The target is a nucleotidyltransferase from Aquificae.

Target sequence: MRRRLEEFEKAFYRLMEAVNEAQSELEIDGVIQRFEFTFELAWKALQEHLREEGIICNSPRRCLKEAYKVGLIEDEKVWLKILEDRNLSVHTYDFSTSRAIFDRIKTLYLDAFEKLLQRLKEY

Starting binder sequence: NLTDRYVRIARRLLRRVSGKIPRRSGRNAAKYKGVIPLLRELAELLKKFENASEEEQKKIIKKMIKIIPEIAEEEEKAEQ

The predicted pose of the binder on its target:
Amino acid sequence: MRRRLEEFEKAFYRLMEAVNEAQSELEIDGVIQRFEFTFELAWKALQEHLREEGIICNSPRRCLKEAYKVGLIEDEKVWLKILEDRNLSVHTYDFSTSRAIFDRIKTLYLDAFEKLLQRLKEY
Amino acid sequence: NLTDRYVRIARRLLRRVSGKIPRRSGRNAAKYKGVIPLLRELAELLKKFENASEEEQKKIIKKMIKIIPEIAEEEEKAEQ
């Protein structure tokens, strides 16, 4: 049973819904909260999978590096930007930053999350 | 654009989950019976999308976004 993968999948679909519906600044902040949660579950799903392969990683950055080495993610630069934006979202009170993160979620991060989800579900 | 991304996501989900359903009859076909009508509905939405106006495409996307988690939930039930 792959509990973290199931949680990641559910969070990703909720993020998709929020992105499609968001118009106001409050709704965009909601998208960013769902993005943060989705990323947390994505790297935990990576950690769970890598542990089954005998690879130990205990931080998001380490788990992303190991995932890239074994081909679970192909877009390392995109995933490092995801990590950067997750860290930025915790410290930002500025809507222009929130808008920029929202735009990157739409144009880059949904695809990155979906590709990882499908890859993990193939095992 | 966002619309194209959602369509790609829906097509991948449809292909992956449909591939789990045996074409030959058996115990495994019965396990997935709850997901089959949802997969048919998603396939019909994707077919309608191809020739839909921009306004109708937005309505189809909203329907797909609602049905995709239902498919995932029925898939999970089938695999328990």

All structures and effects are computed, with each outcome decided by prediction rather than by an assay.

## Round 1: position 69

Replacing P with I at position 69, in the binder's third helix, improves the modelled interface. Proline contacts only target Y13, whereas isoleucine also reaches R14 and E17, probably burying more surface while better suiting a helix. Binder R8 and E73 gain salt bridges to target E114 and R14, respectively, although binder R16 and E75 lose polar contacts. This variant becomes the working design.

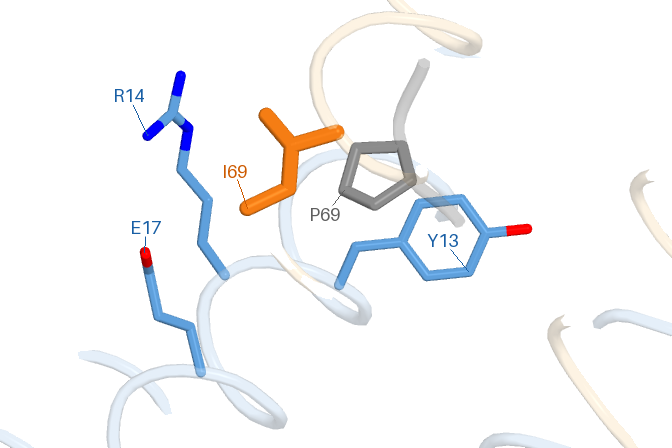
P to I at position 69 with target Y13, R14 and E17; close-ups show old side chains gray, new ones orange and target residues blue. Only one of the repeated predictions is pictured each time, with dashes for its possible hydrogen bonds; the description keeps to bonds found in a majority of the models.

## Round 2: position 61

I to L at position 61 gives a large predicted loss and is discarded. The isoleucine only grazes target N20, yet the variant cannot be placed reliably. So slight a contact does not explain the result.

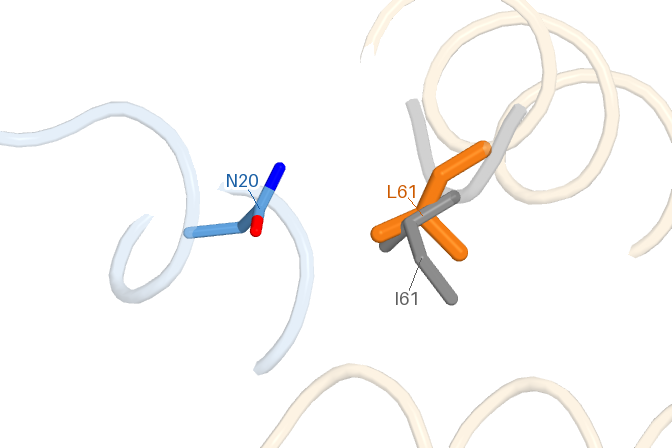
I to L at position 61, with target N20.

## Round 3: position 69

With I to V at position 69, the modelled interface deteriorates sharply. Valine keeps target Y13 and R14 but misses E17, and binder R8 loses its salt bridge to target D111. The extra reach of isoleucine appears to matter, and I69 stays.

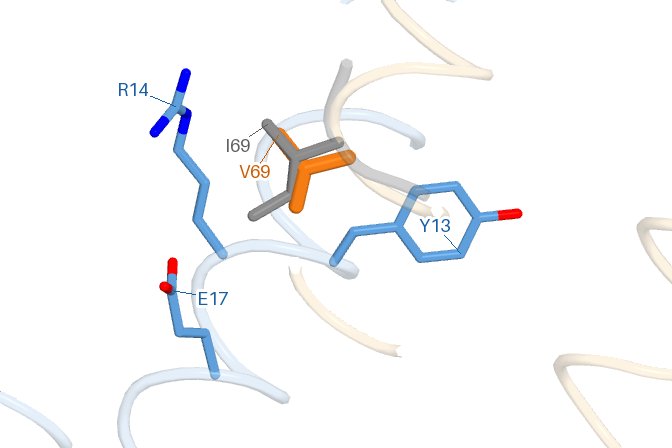
I to V at position 69, with target Y13, R14 and E17.

## Round 4: position 73

E to R at position 73 is predicted to be strongly deleterious. The glutamate pairs with target R14, so charge reversal plausibly turns attraction into repulsion. No dependable binding mode emerges, and E73 is retained.

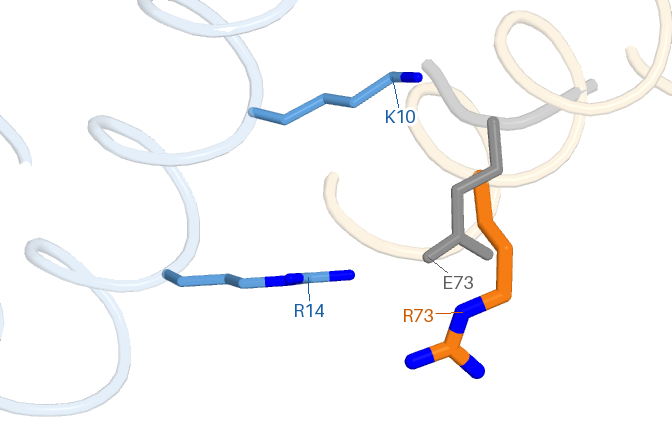
E to R at position 73, with target K10 and R14.

## Round 5: positions 16, 69 and 73

R to T at position 16, I to H at position 69 and E to Q at position 73 together produce a large predicted loss. In the working design, R16 pairs with target E9 and lies against K121, I69 covers target Y13, R14 and E17, and E73 pairs with target R14. The variant has no reliable placement and is dropped. Lost charge pairs or a more polar residue at 69 could each be responsible.

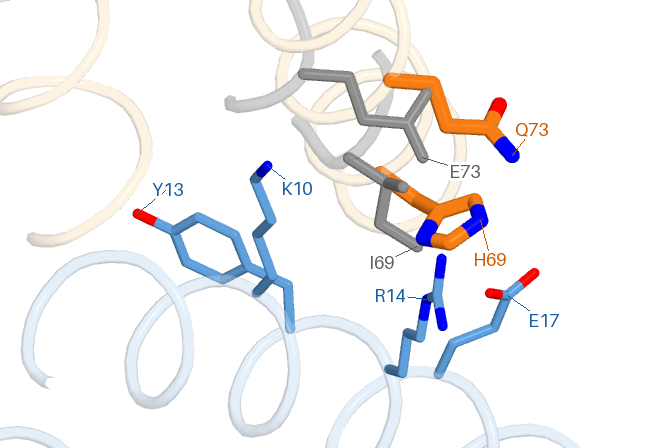
I to H at position 69 and E to Q at position 73, with target K10, Y13, R14 and E17.

## Round 6: position 8

R to W at position 8, in the first helix, is expected to hurt badly. Arginine bridges target D111 and E114, an acidic pair that a bulky, neutral ring may suit poorly. The modelled docking becomes uncertain, and R8 stays.

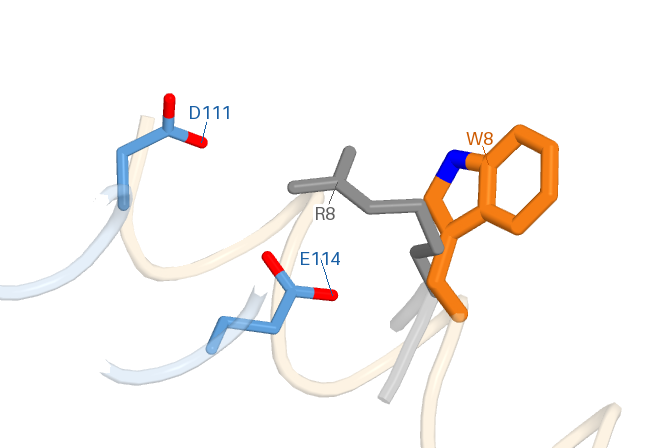
R to W at position 8, overlaid on the earlier pose, with target D111 and E114.

## Round 7: positions 2, 65 and 79

The replacements L to R at position 2, I to L at position 65 and E to N at position 79 make the modelled interface deteriorate. R2 gives up the leucine's contact with target V19, and L65 keeps target M16 and N20 but loses E17. Binder Y6 also loses its hydrogen bond to the target M16 backbone. N79 removes a like-charge approach to target E6, but any relief seems outweighed. The set is rejected, with no single cause isolated.

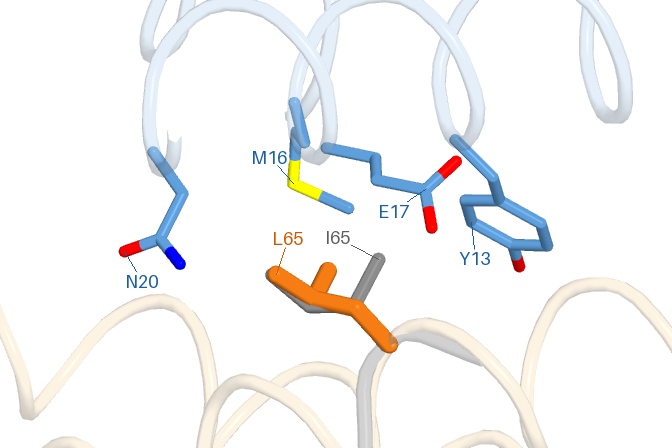
I to L at position 65, with target Y13, M16, E17 and N20.

## Round 8: position 62

A large predicted loss follows K to H at position 62. Lysine lies along target E21 and forms a salt bridge with it, which the shorter, mostly neutral histidine probably cannot reproduce. The variant finds no convincing pose, so K62 remains.

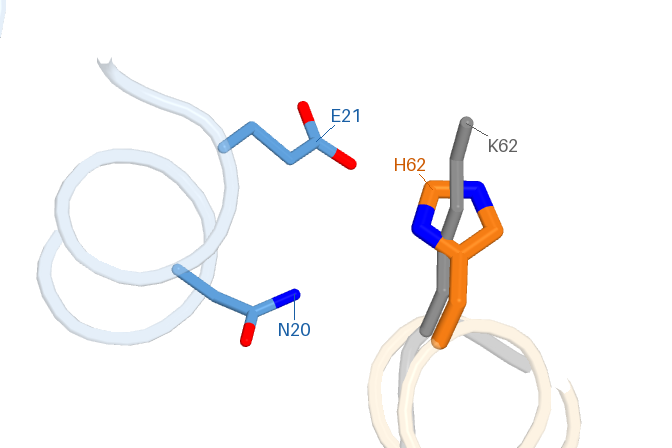
K to H at position 62, with target N20 and E21.

## Round 9: position 5

R to F at position 5 is predicted to be beneficial. Arginine touches target L110 and pairs with D111, whereas phenylalanine settles against F12, L110, D111 and E114. Covering this partly hydrophobic patch seems worth more than the charge pair, even though binder L2 leaves target V19 and binder R8 loses its bridge to target D111. F5 joins the working design.

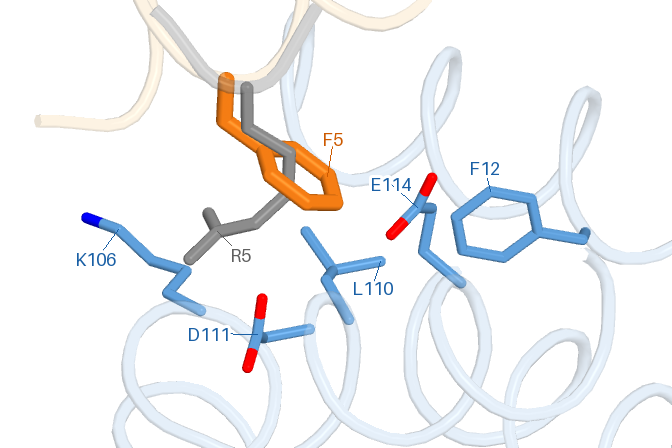
R to F at position 5, with target F12, K106, L110, D111 and E114.

## Round 10: position 12

The modelled interface deteriorates markedly with R to W at position 12. Arginine pairs with target E114 and rests on Q118, while tryptophan lies against L117, Q118 and K121. Binder F5 and Y6 also adjust their contacts. The added packing apparently cannot make up for the salt bridge, and R12 is kept.

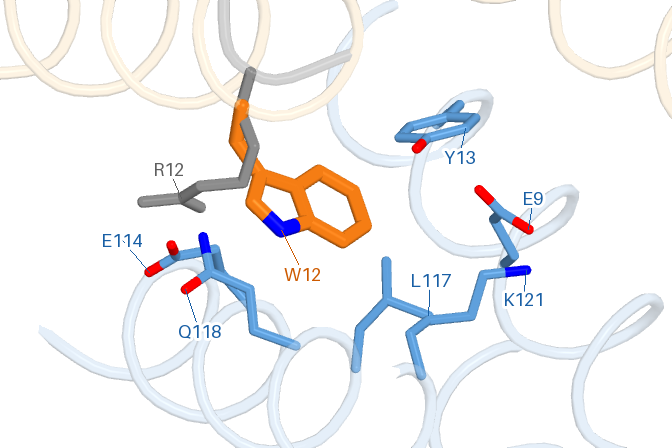
R to W at position 12, with target E9, Y13, E114, L117, Q118 and K121.

## Round 11: positions 9, 16 and 76

Combining I to T at position 9, R to E at position 16 and E to I at position 76 is expected to hurt considerably. Of the isoleucine's target partners F12, M16 and E114, T9 keeps only M16. E16 pairs with target K121 instead of E9, and I76 touches target E6 and K10 without the former salt bridge to K10. The changes at 9 and 76 are plausible but unseparated causes, and none of the three is adopted.

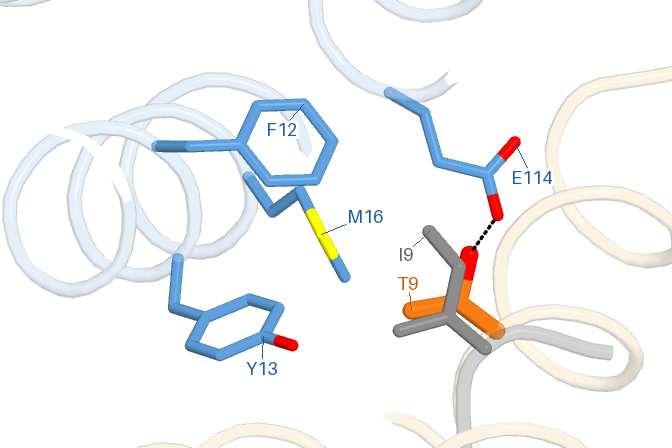
I to T at position 9, with target F12, Y13, M16 and E114.

## Round 12: position 6

Y to L at position 6 is predicted to be highly deleterious. Leucine still contacts target M16 and N20 but cannot make the tyrosine's hydrogen bond to the M16 backbone. Either that bond or the ring could be what is missed, and Y6 stays.

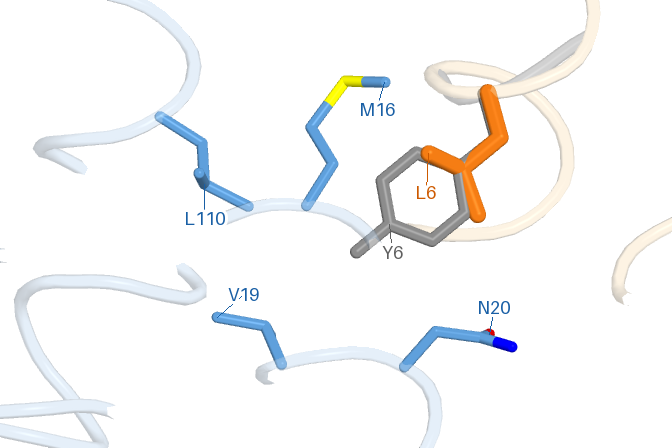
Y to L at position 6, with target M16, V19, N20 and L110.

## Round 13: positions 6, 9 and 65

Y to F at position 6, I to T at position 9 and I to L at position 65 bring a steep predicted loss. F6 lacks the hydrogen bond to the target backbone, and T9 again loses target F12 and E114. L65 trades target E17 for M16 while keeping N20. The weakened contacts of the first helix are a likely cause, and the working design is unchanged.

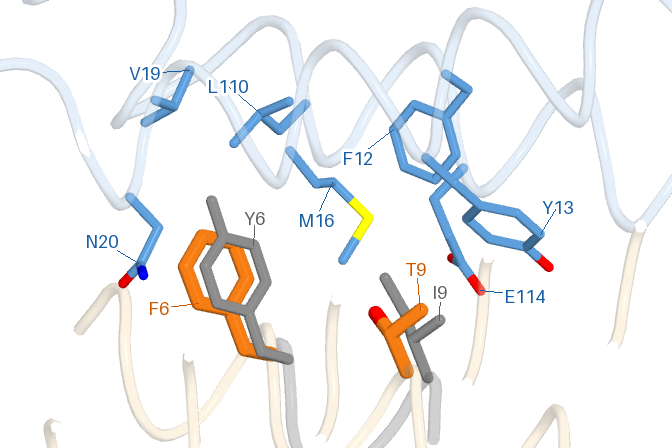
Y to F at position 6 and I to T at position 9, with target F12, Y13, M16, V19, N20, L110 and E114.

## Round 14: position 6

On its own, Y to F at position 6 gives a large predicted loss and is rejected. The ring still rests on target M16 and N20, and only the hydroxyl is removed. This points to its hydrogen bond with the M16 backbone as the important feature.

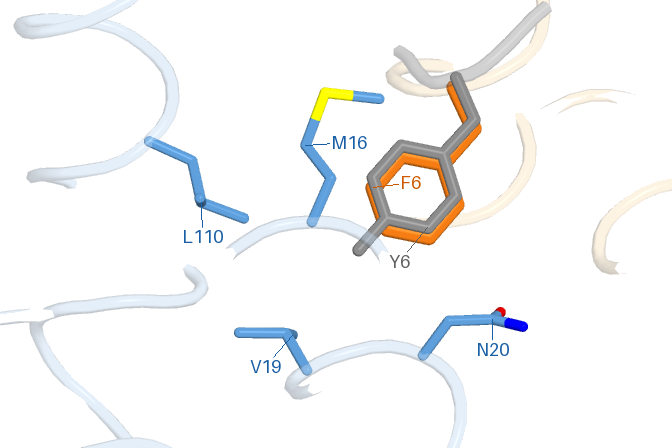
Y to F at position 6, with target M16, V19, N20 and L110.

## Round 15: positions 16, 61 and 65

With R to D at position 16, I to V at position 61 and I to L at position 65, the modelled interface improves. D16 only brushes target Q118, giving up the arginine's bridge to target E9 but also its like-charge approach to K121. V61, like isoleucine, grazes target N20. L65 adds target M16 to E17 and N20, and binder K62 regains its pairing with target E21. Less repulsion and fuller packing may both contribute, though leucine at 65 also appears in two rejected sets. All three replacements are carried forward.

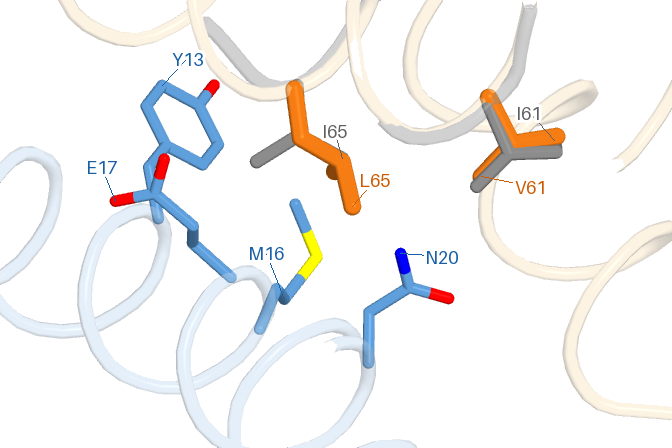
I to L at position 65 and I to V at position 61, with target Y13, M16, E17 and N20.

## Round 16: position 68

I to M at position 68 is predicted to be neutral. Both side chains lie on target Y13, which binder L13 now also touches. The site seems to accept either sizeable hydrophobic residue, and the working design keeps I68.

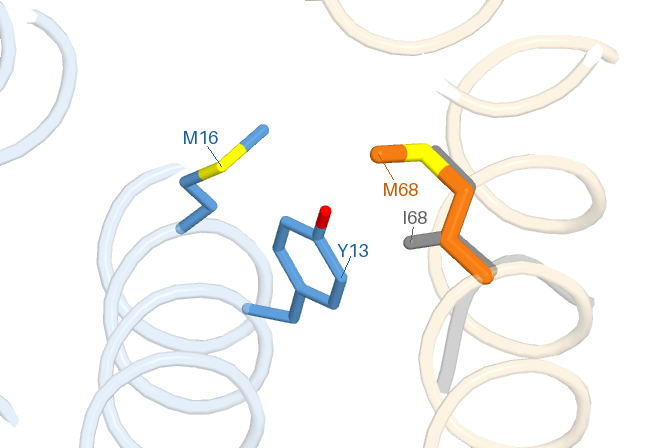
I to M at position 68, with target Y13 and M16.

## Round 17: position 6

Y to F at position 6, now in the updated working design, is expected to hurt severely. Without the hydroxyl that bonds to the target M16 backbone, the binder has no trustworthy placement. The recent replacements apparently do not compensate, and Y6 is retained.

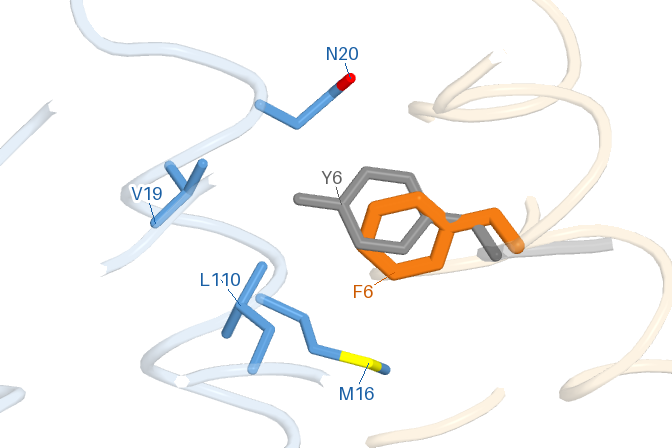
Y to F at position 6, overlaid on the earlier pose, with target M16, V19, N20 and L110.

## Round 18: positions 8, 68 and 73

R to Q at position 8, I to V at position 68 and E to S at position 73 are together predicted to be strongly deleterious. The binder adopts another pose, in which none of the new residues consistently touches the target. R8 has little contact to lose, so the loss of I68 against target Y13 or of the E73 bridge to target R14 is the likelier cause. The set is discarded.

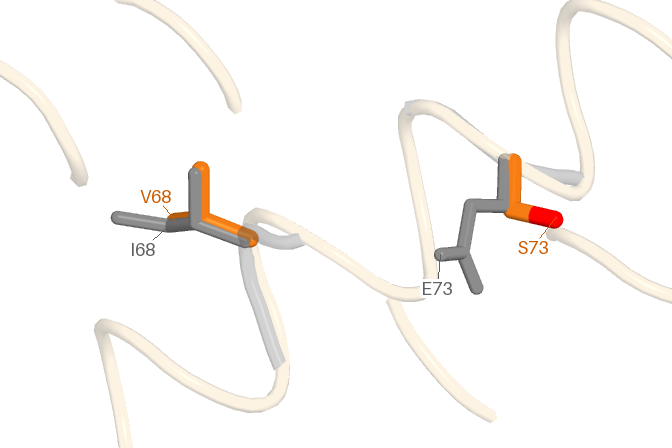
E to S at position 73 and I to V at position 68, with the old binder overlaid on the new pose and no target residue near enough to draw.

## Round 19: position 76

E to I at position 76 causes a large predicted loss and is not kept. Glutamate pairs with target K10 despite lying near the like-charged E6. With isoleucine the binder shifts pose and this position loses stable contact, suggesting that the salt bridge helps to orient the third helix.

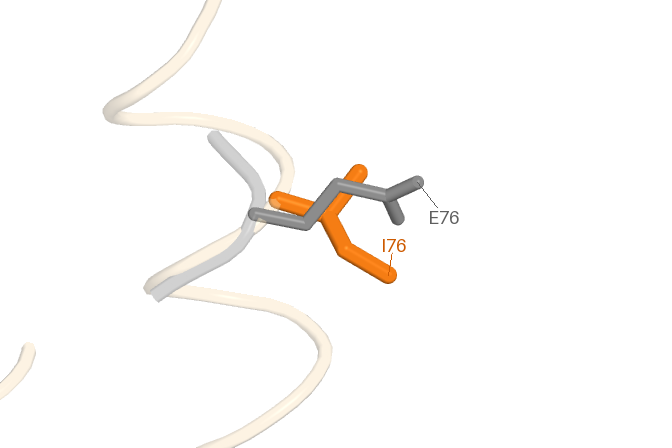
E to I at position 76, with the old binder overlaid on the new pose and no target residue near enough to draw.

## Final design and target preferences

The best design comes from round 15 and differs from the start by F5, D16, V61, L65 and I69. Its interface is confidently modelled and predicted to be far better than the starting one.

Final sequence: NLTDFYVRIARRLLRDVSGKIPRRSGRNAAKYKGVIPLLRELAELLKKFENASEEEQKKIVKKMLKIIIEIAEEEEKAEQ

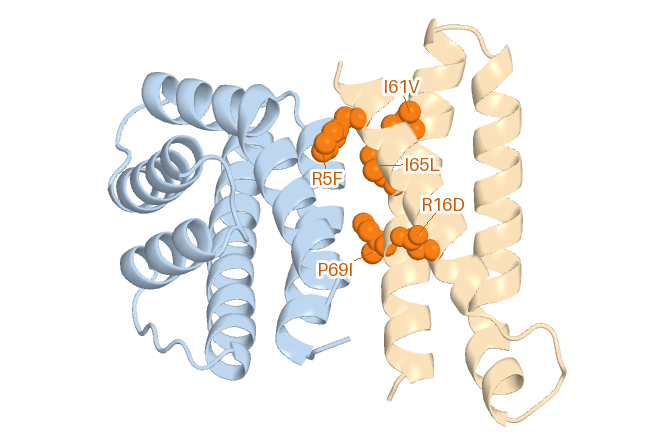
The final complex, with the target pale blue, the binder pale orange and side chains that differ from the start as orange spheres.

The predictions favor a hydrophobic center built from the binder's first and third helices. In the first, F5 covers target F12 and L110, I9 meets target F12 and M16, and Y6 supplies a ring with a hydroxyl for the target M16 backbone. In the third, L65, I68 and I69 cover target Y13, R14, M16, E17 and N20, with methionine tolerated at 68.

Around this center, they favor complementary charges: binder R12 with target E114, K62 with target E21, E73 with target R14 and E76 with target K10. Binder K66 also pairs with target E17, but is never varied.

The models disfavor losing the hydroxyl at binder position 6, shortening the side chain at 69, and neutralizing or reversing the tested charges at 12, 62, 73 and 76. Tryptophan at 8 and leucine at 61 are also predicted to hurt, so even positions with little target contact in the final design need care.